# Reading a nanobody interface with a YdhG-like protein

The target is a bacterial YdhG-like domain-containing protein. Its modelled binding site spans several strands, neighbouring loops and part of a helix.

Target sequence: MIDEKVDQLLQELQITNPERYELVQAARNAIYSVVPNATERVMYGGFMFSGDAQFCGVFAYREHVSVEFGRGCDLPDPRGVLEGSGKLRRHIRLVSIADITGKFLEQYVDAAYRNSKLT

The binder is a 124-residue nanobody with three binding loops, CDR1 to CDR3.

Starting sequence: QVQLVESGGGMVQPGGSLRLSCAASGFDFDEYLMAWVRRAPGKGPEWVSTIEHDGSETYYADSVKGRFTISRDNAKNTLYLQMNSLKPEDTALYYCARRMGLSDPEEIDGLAYWGQGTQVTVSS

A model of the two together, with the target as the first chain:
């Protein structure tokens, strides 16, 4: 079941930033392919995904999309694609649809989802 | 559009107290982390405090822990900063700011919208 605010934010992005909208949709599709029963809500200005707990979010910035992991510090980074130097957060920067496969987004989403179930 | 309007600044003696307010409009206030940032004369921005969207957790710079308290009233779309035991070093322009994304609480790079600021001056 899709939250009404999710639909509204998607509609706004489609009008205001069509390139980011398409990349957001591709990132969202990749997340759902890993976690088909994820719930989604608008929060922090983007799309937050939860199983039992939140495990990642998709945020549209002017020139890129960021898939952000609130406890990214706990994720292994075997592909070296995680960015961020803070205490907790890590993210994967996407500038094109090719980055979804090229930066192994689904592997990191799966790891974040599995970590969220351990808490 | 997004508006953040700070108020409550003023001149106070060392050891005094002030309560800052920030009126928010143009967005769903209860969906965002909010922060206070200050800029002292001749210095760059310094993070002061962050609060979770629902007020469940609060974070403070070491320089203000135990003296400042951040709070929010989501029903009134208002952010607050209670400042006690004020020191001359607290003199600064204080800004209310909205965070985008899941940035760490102390990060200022994730603050996309700032108010105009309210001046706090602590002097004898």
């Amino acid at each position: 079941m899709i939250d009404e605010k999710v639909d509204q934010l998607l509609q706004e992005l489609q009008i205001t930033n069509p390139e980011r909208y398409e990349l957001v949709q591709a990132a969202r599709n990749a997340i759902y392919s890993v976690v088909p029963n994820a719930t989604e809500r608008v929060m922090y200005g983007g799309f937050m995904f939860s199983g039992d707990a939140q495990f990642c979010g998709v945020f549209a910035y002017r020139e890129h999309v960021s898939v952000e992991f609130g406890r990214g510090c706990d994720l292994p980074d075997p592909r070296g694609v995680l960015e961020g130097s803070g205490k907790l957060r890590r993210h994967i920067r996407l500038v094109s649809i090719a980055d979804i496969t090229g930066k192994f987004l689904e592997q990191y989403v799966d790891a974040a989802y599995r970590n969220s179930k351990l808490t | 559009q997004v508006q953040l309007v700070e108020s409550g600044g003023g001149m106070v003696q060392p050891g005094g107290s002030l309560r800052l307010s920030c009126a928010a409009s143009g967005f769903d206030f209860d969906e965002y982390l909010m922060a206070w940032v200050r800029r002292a004369p001749g210095k760059g921005p310094e993070w002061v405090s962050t609060i979770e969207h629902d007020g469940s957790e609060t974070y403070y710079a070491d320089s203000v822990k135990g003296r400042f308290t951040i709070s929010r009233d989501n029903a009134k779309n208002t952010l607050y900063l209670q400042m006690n035991s004020l020191k001359p070093e607290d003199t600064a322009l204080y800004y209310c700011a909205r965070r985008m994304g899941l940035s760490d609480p102390e990060e200022i790079d994730g603050l996309a919208y700032w108010g105009q600021g309210t001046q706090v001056t602590v002097s004898s």

All structures and outcomes here are computed predictions, not laboratory measurements. Each variant makes one substitution in the incumbent, the best design so far. Numbering runs sequentially along each chain rather than by an antibody scheme, and residues belong to the binder unless marked as the target's.

## 1. E to Q at position 52

Problem: Does E to Q at position 52 bring about stronger predicted binding than that of the starting design?

Solution: No; predicted binding roughly matches, and the start remains the incumbent. In CDR2, E52 grazes target Y44, whereas Q52 grazes target R89. The pose shifts: CDR1 loses its salt bridges to target K5 and a backbone hydrogen bond to target Y44, while CDR3 gains contacts with target F59, E68 and H91. These changes may offset each other.

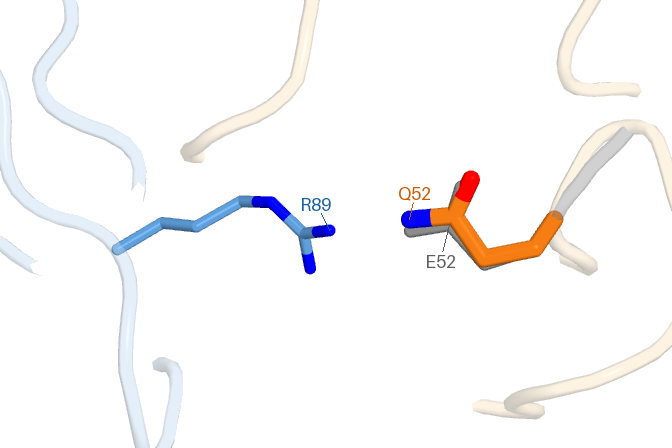
E to Q at position 52 near target R89, with the old binder laid onto the new pose, the old side chain gray, the new one orange and the target blue. Here and below, any dashes link polar atoms that lie close in one sampled model; the discussion ignores those that don't recur across predictions.

## 2. L to P at position 102

Problem: Is L to P at position 102 expected to enhance or reduce affinity?

Solution: It is expected to reduce affinity, so L102 stays. This CDR3 leucine lies against target Y44, M48, F59, E68 and R89, and its backbone hydrogen-bonds to target E68. Proline yields no reliable pose, so its contacts are unknown. Its short reach and lack of a backbone NH plausibly disrupt both roles.

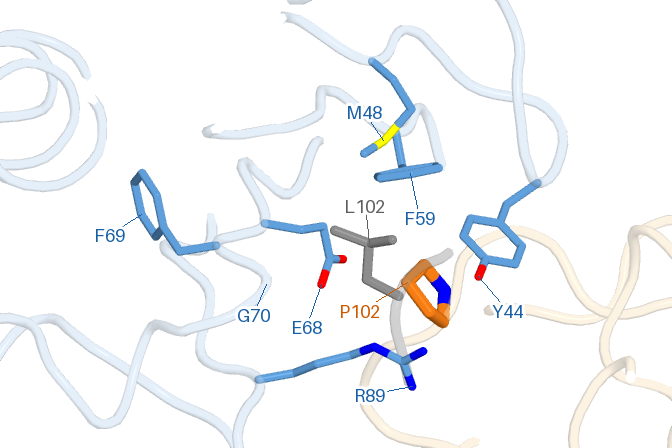
L to P at position 102, with target Y44, M48, F59, E68 and R89.

## 3. M to H at position 100

Problem: Does the variant with M to H at position 100 gain or lose predicted affinity?

Solution: It gains predicted affinity and becomes the incumbent. Both CDR3 side chains rest against target G45 and Y61, but histidine adds a hydrogen bond to the backbone of target A60. Elsewhere, E52 gains one to target Y44. A compact, flat ring may suit this surface better than a flexible chain, so the new bonds need not be the cause.

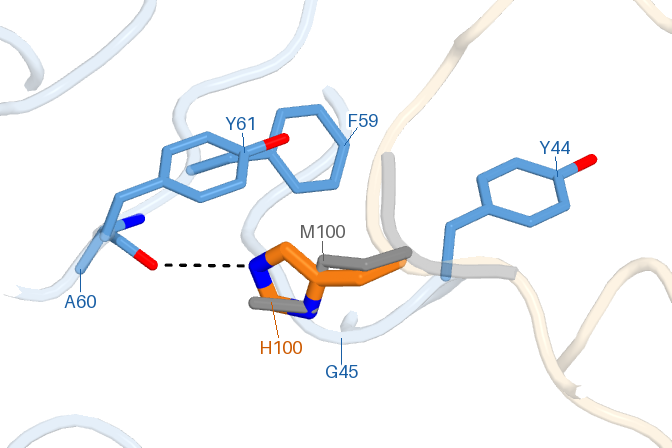
M to H at position 100, with target G45, A60 and Y61.

## 4. S to D at position 103

Problem: Compared with the incumbent, does S to D at position 103 gain or lose modelled affinity, and why?

Solution: Neither; modelled affinity is about conserved, and S103 stays. This CDR3 residue's backbone hydrogen bond moves from target R89 to target E68, whose negative charge now lies near the aspartate's. Among other rearrangements, E52 gains a salt bridge to target R89, which may balance the repulsion.

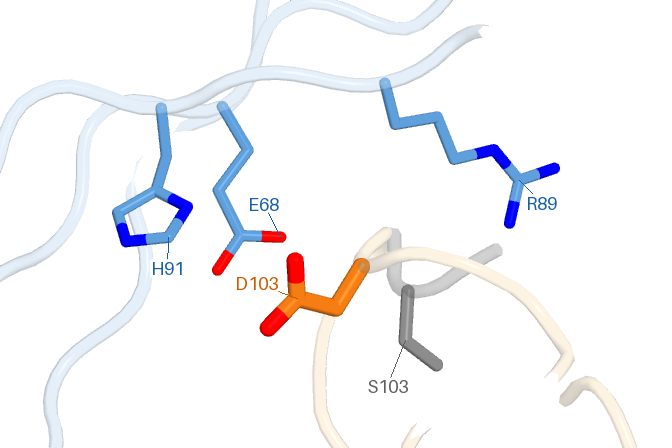
S to D at position 103, with target E68, R89 and H91.

## 5. E to W at position 31

Problem: Would E to W at position 31 be predicted to hurt how this binder sticks?

Solution: Yes, it is predicted to hurt greatly, so E31 stays. In CDR1, E31 forms a salt bridge with target K5 and pairs with the backbone of target Y44. The tryptophan variant cannot be placed with confidence. Its bulk may be hard to accommodate, but no contacts are available to confirm that.

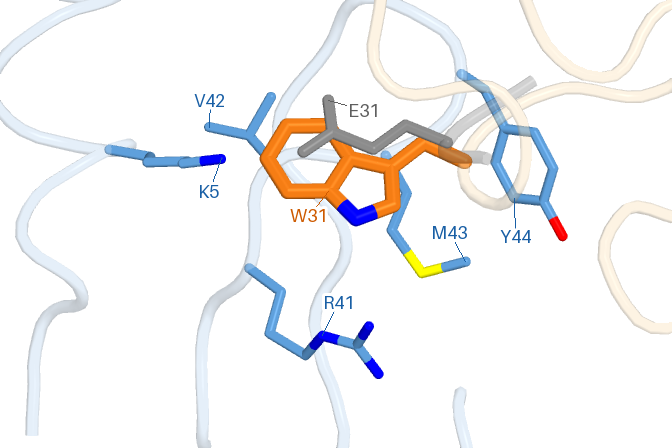
E to W at position 31, with target K5, M43 and Y44.

## 6. D to P at position 28

Problem: Does D to P at position 28 bring about stronger predicted binding than the incumbent's?

Solution: No; predicted binding is about level, and D28 stays. Proline gives up this CDR1 residue's salt bridge to target K5 and makes no lasting contact of its own. That bridge therefore seems to contribute little, perhaps because E31 also pairs with the same lysine.

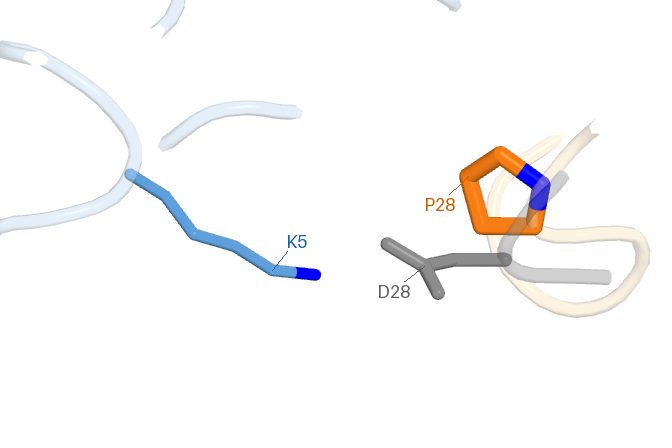
D to P at position 28, with target K5.

## 7. L to E at position 33

Problem: Is L to E at position 33 expected to be affinity-enhancing or affinity-reducing?

Solution: It is expected to be enhancing, and E33 joins H100 in the incumbent. In CDR1, glutamate keeps leucine's packing against target Y44 and adds a salt bridge to target R89. E52 also bridges to that arginine, and H53 replaces E52 as a hydrogen-bond partner of target Y44. The charge pairing apparently outweighs a few lost CDR3 contacts and the approach of positive R99 to target R89.

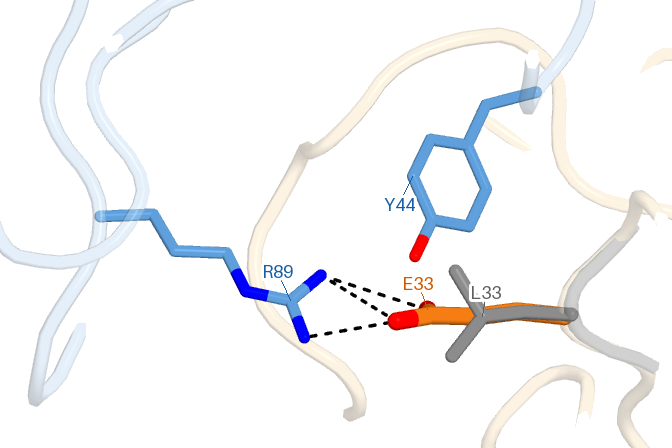
L to E at position 33, with target Y44 and R89.

## 8. E to F at position 31

Problem: Does the variant with E to F at position 31 gain or lose computed affinity?

Solution: Neither; computed affinity is essentially unchanged, and E31 stays. Phenylalanine trades the salt bridge for packing against target K5 and M43, keeping the backbone bond to target Y44. The packing may repay the lost charge pair. It also suggests that tryptophan's difficulty is size rather than aromatic character, although the incumbents differ.

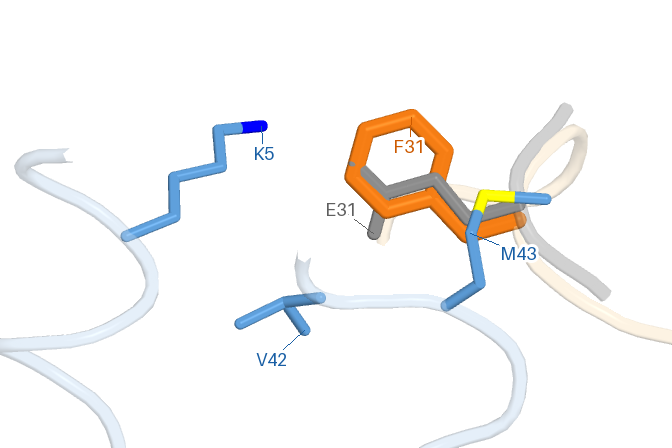
E to F at position 31, with target K5, V42 and M43.

## 9. E to D at position 52

Problem: Compared with the incumbent, does E to D at position 52 gain or lose predicted affinity, and why?

Solution: Neither; predicted affinity holds about steady, and E52 stays. The shorter acid loses the salt bridge to target R89 and finds no stable partner, while L102 regains contact with target E68. With E33 already pairing with the arginine, a second bridge may be dispensable.

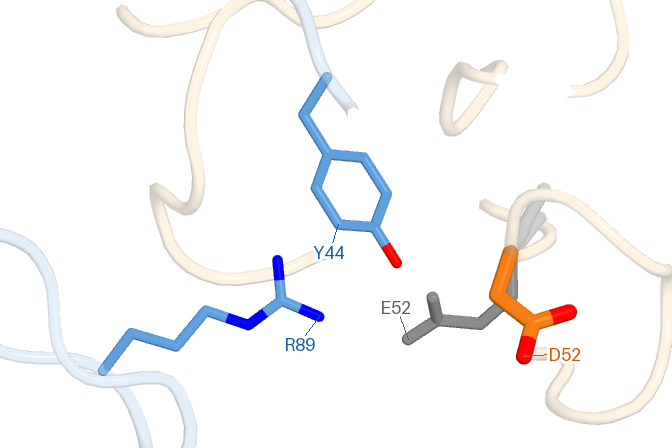
E to D at position 52, with target Y44 and R89.

## 10. H to N at position 100

Problem: Would H to N at position 100 hurt the binder's modelled hold on the target?

Solution: Yes, it is predicted to hurt, so H100 stays. Histidine's packing against target G45 and Y61 and its bond to target A60 give way to glancing contact with target Y44 and Y61. E33 also loses its packing against target Y44. Asparagine can form hydrogen bonds but probably offers too little surface here.

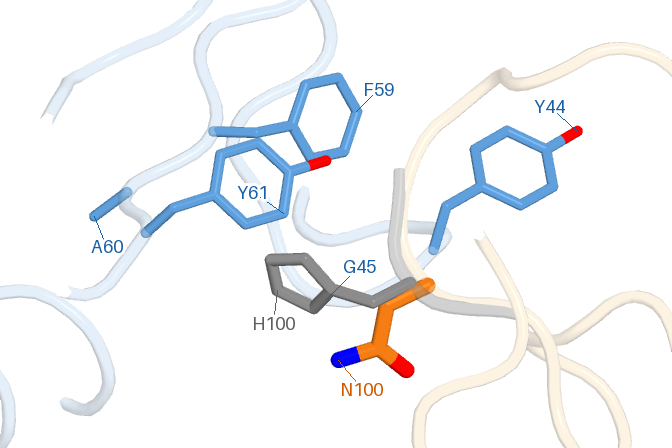
H to N at position 100, with target Y44, G45, A60 and Y61.

## 11. H to W at position 100

Problem: Does H to W at position 100 bring about stronger predicted binding than the incumbent's?

Solution: No, predicted binding weakens sharply, and H100 stays. Tryptophan still meets target G45 and Y61 but lacks the bond to target A60. These contacts alone do not explain so large a drop. The double ring may be too big to sit comfortably.

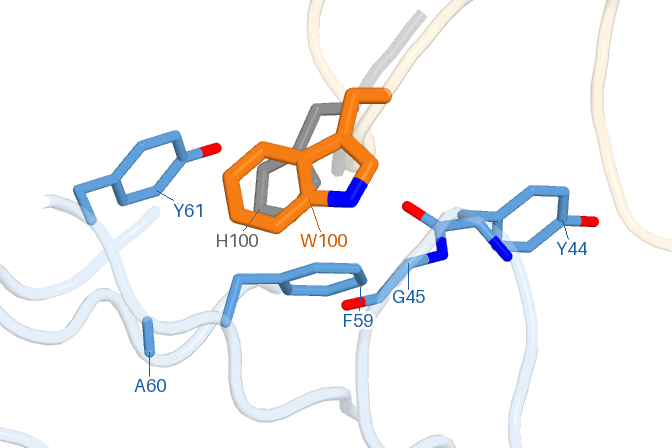
H to W at position 100, with target G45, A60 and Y61.

## 12. D to I at position 104

Problem: Is D to I at position 104 expected to raise or lower affinity?

Solution: It is expected to lower affinity, so D104 stays. This CDR3 aspartate nestles against target G86 and R89 and hydrogen-bonds to their backbones. Isoleucine only touches target G84. The target loop seems to favor a small hydrogen-bond acceptor, a role that a hydrocarbon side chain cannot fill.

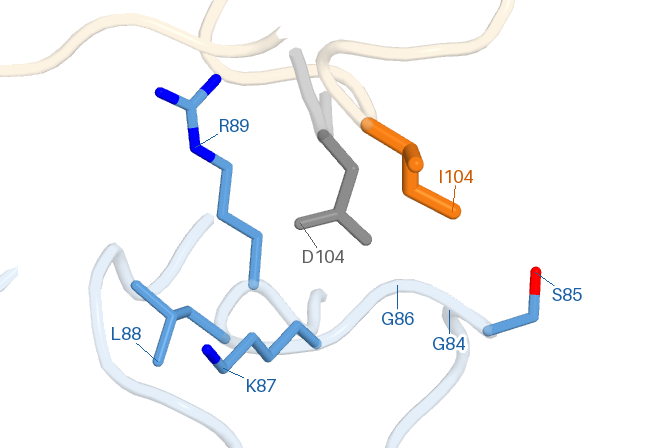
D to I at position 104, with target G84, G86 and R89.

## 13. P to A at position 105

Problem: Does the variant with P to A at position 105 gain or lose modelled affinity?

Solution: Neither; modelled affinity is much the same, and P105 stays. The CDR3 proline leans on target R89, whereas alanine has no persistent contact. E33 loses its packing against target Y44, but L102 and D104 each pick up a contact. The proline ring appears nonessential.

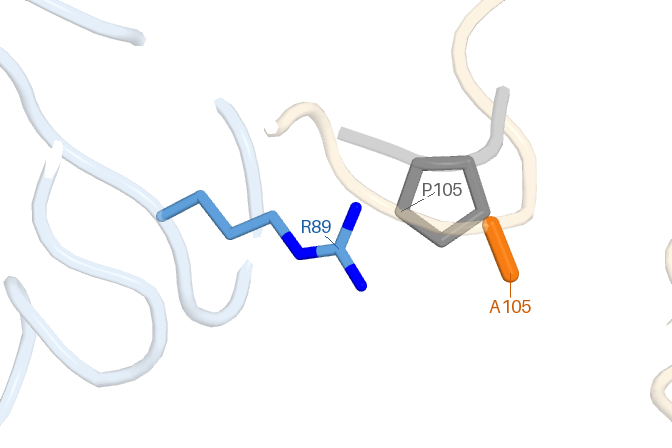
P to A at position 105, with target R89.

## 14. H to M at position 100

Problem: Compared with the incumbent, does H to M at position 100 gain or lose predicted affinity, and why?

Solution: It loses predicted affinity, so H100 stays. Restoring methionine keeps contact with target Y61 but gives up target G45 and the bond to target A60. This agrees with variant 3 and shows that the computed preference for histidine persists with E33 present.

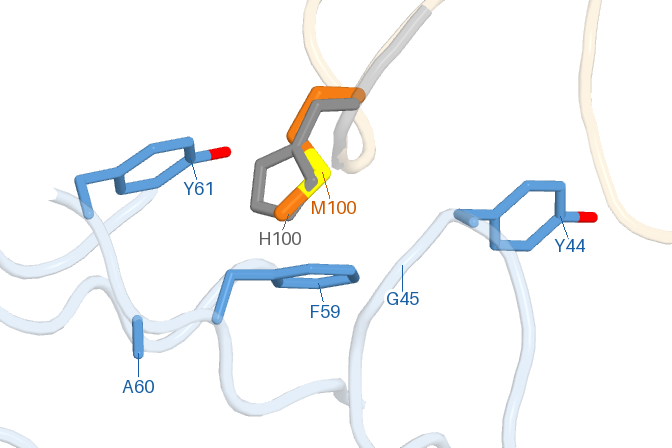
H to M at position 100, with target G45, A60 and Y61.

## 15. L to E at position 102

Problem: Would L to E at position 102 be expected to hurt binding?

Solution: Yes, it is predicted to hurt, and L102 stays. Glutamate retains contact with target Y44 and M48 and the backbone bond to target E68, but loses target F59 and R89. Placing a charge among largely nonpolar side chains is probably costly too, because a carboxylate must shed water to sit there.

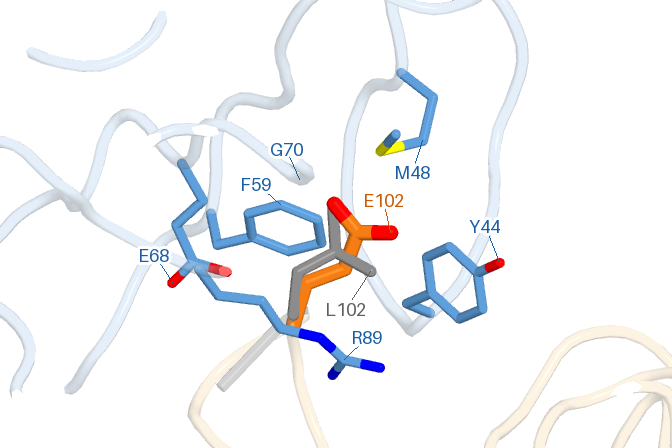
L to E at position 102, with target Y44, M48, F59, E68 and R89.

## 16. H to F at position 100

Problem: Does H to F at position 100 bring about stronger predicted binding than the incumbent's?

Solution: No; predicted binding roughly matches, so H100 stays. Phenylalanine loses the bond to target A60, keeps target G45 and Y61, and adds packing against target F59. Since methionine, asparagine and tryptophan all fare worse than histidine, a single aromatic ring seems to matter more than the hydrogen bond itself.

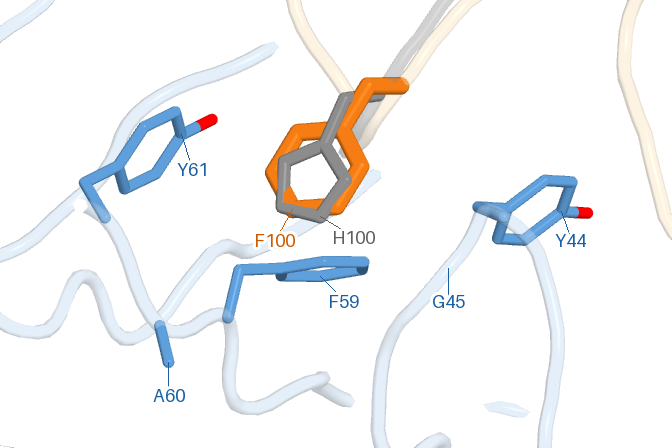
H to F at position 100, with target G45, F59, A60 and Y61.

## 17. S to L at position 103

Problem: Is S to L at position 103 expected to enhance or reduce affinity?

Solution: It is expected to enhance affinity greatly, and this variant becomes the incumbent. Leucine keeps serine's backbone hydrogen bond to target R89 and adds packing against target E68 and H91. Next door, D104 leaves target R89 and bonds to the backbone of target S85. Leucine probably covers surface that neither serine nor aspartate uses well.

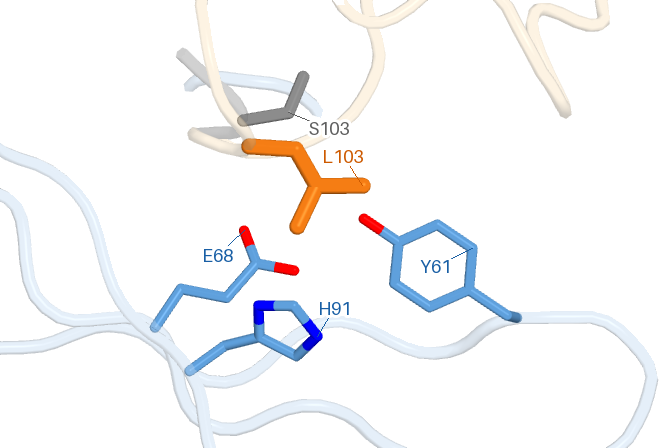
S to L at position 103, with target Y61, E68 and H91.

## The final design

The best design overall carries L to E at position 33, M to H at position 100 and S to L at position 103. It is predicted to bind far better than the start, and its interface is modelled with confidence.

Final sequence: QVQLVESGGGMVQPGGSLRLSCAASGFDFDEYEMAWVRRAPGKGPEWVSTIEHDGSETYYADSVKGRFTISRDNAKNTLYLQMNSLKPEDTALYYCARRHGLLDPEEIDGLAYWGQGTQVTVSS

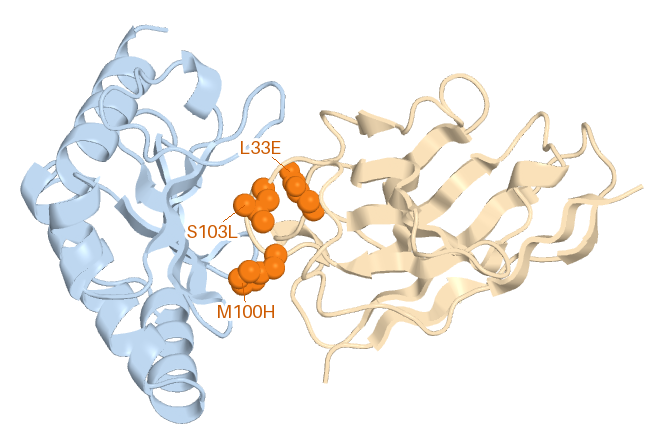
The final complex, with the target pale blue, the binder pale orange and the side chains that differ from the start as orange spheres.

## What this target wants

The predictions favor an interface carried by CDR3: a single aromatic ring at position 100 against target G45 and Y61, leucine at 102 against target Y44 and M48, and leucine at 103 against target E68 and H91. They also favor aspartate at 104 for the backbone around target G86, and glutamate at 33 in CDR1 to pair with target R89. Y32, H53 and G101 contact target Y44 too, though no variant tests them.

Positions 28, 52 and 105 tolerate the substitutions tried, and position 31 accepts phenylalanine, so a modelled salt bridge is not always an important one. The predictions weigh most heavily against tryptophan at 31 or 100. They also disfavor asparagine or methionine at 100, proline or glutamate at 102, and isoleucine at 104.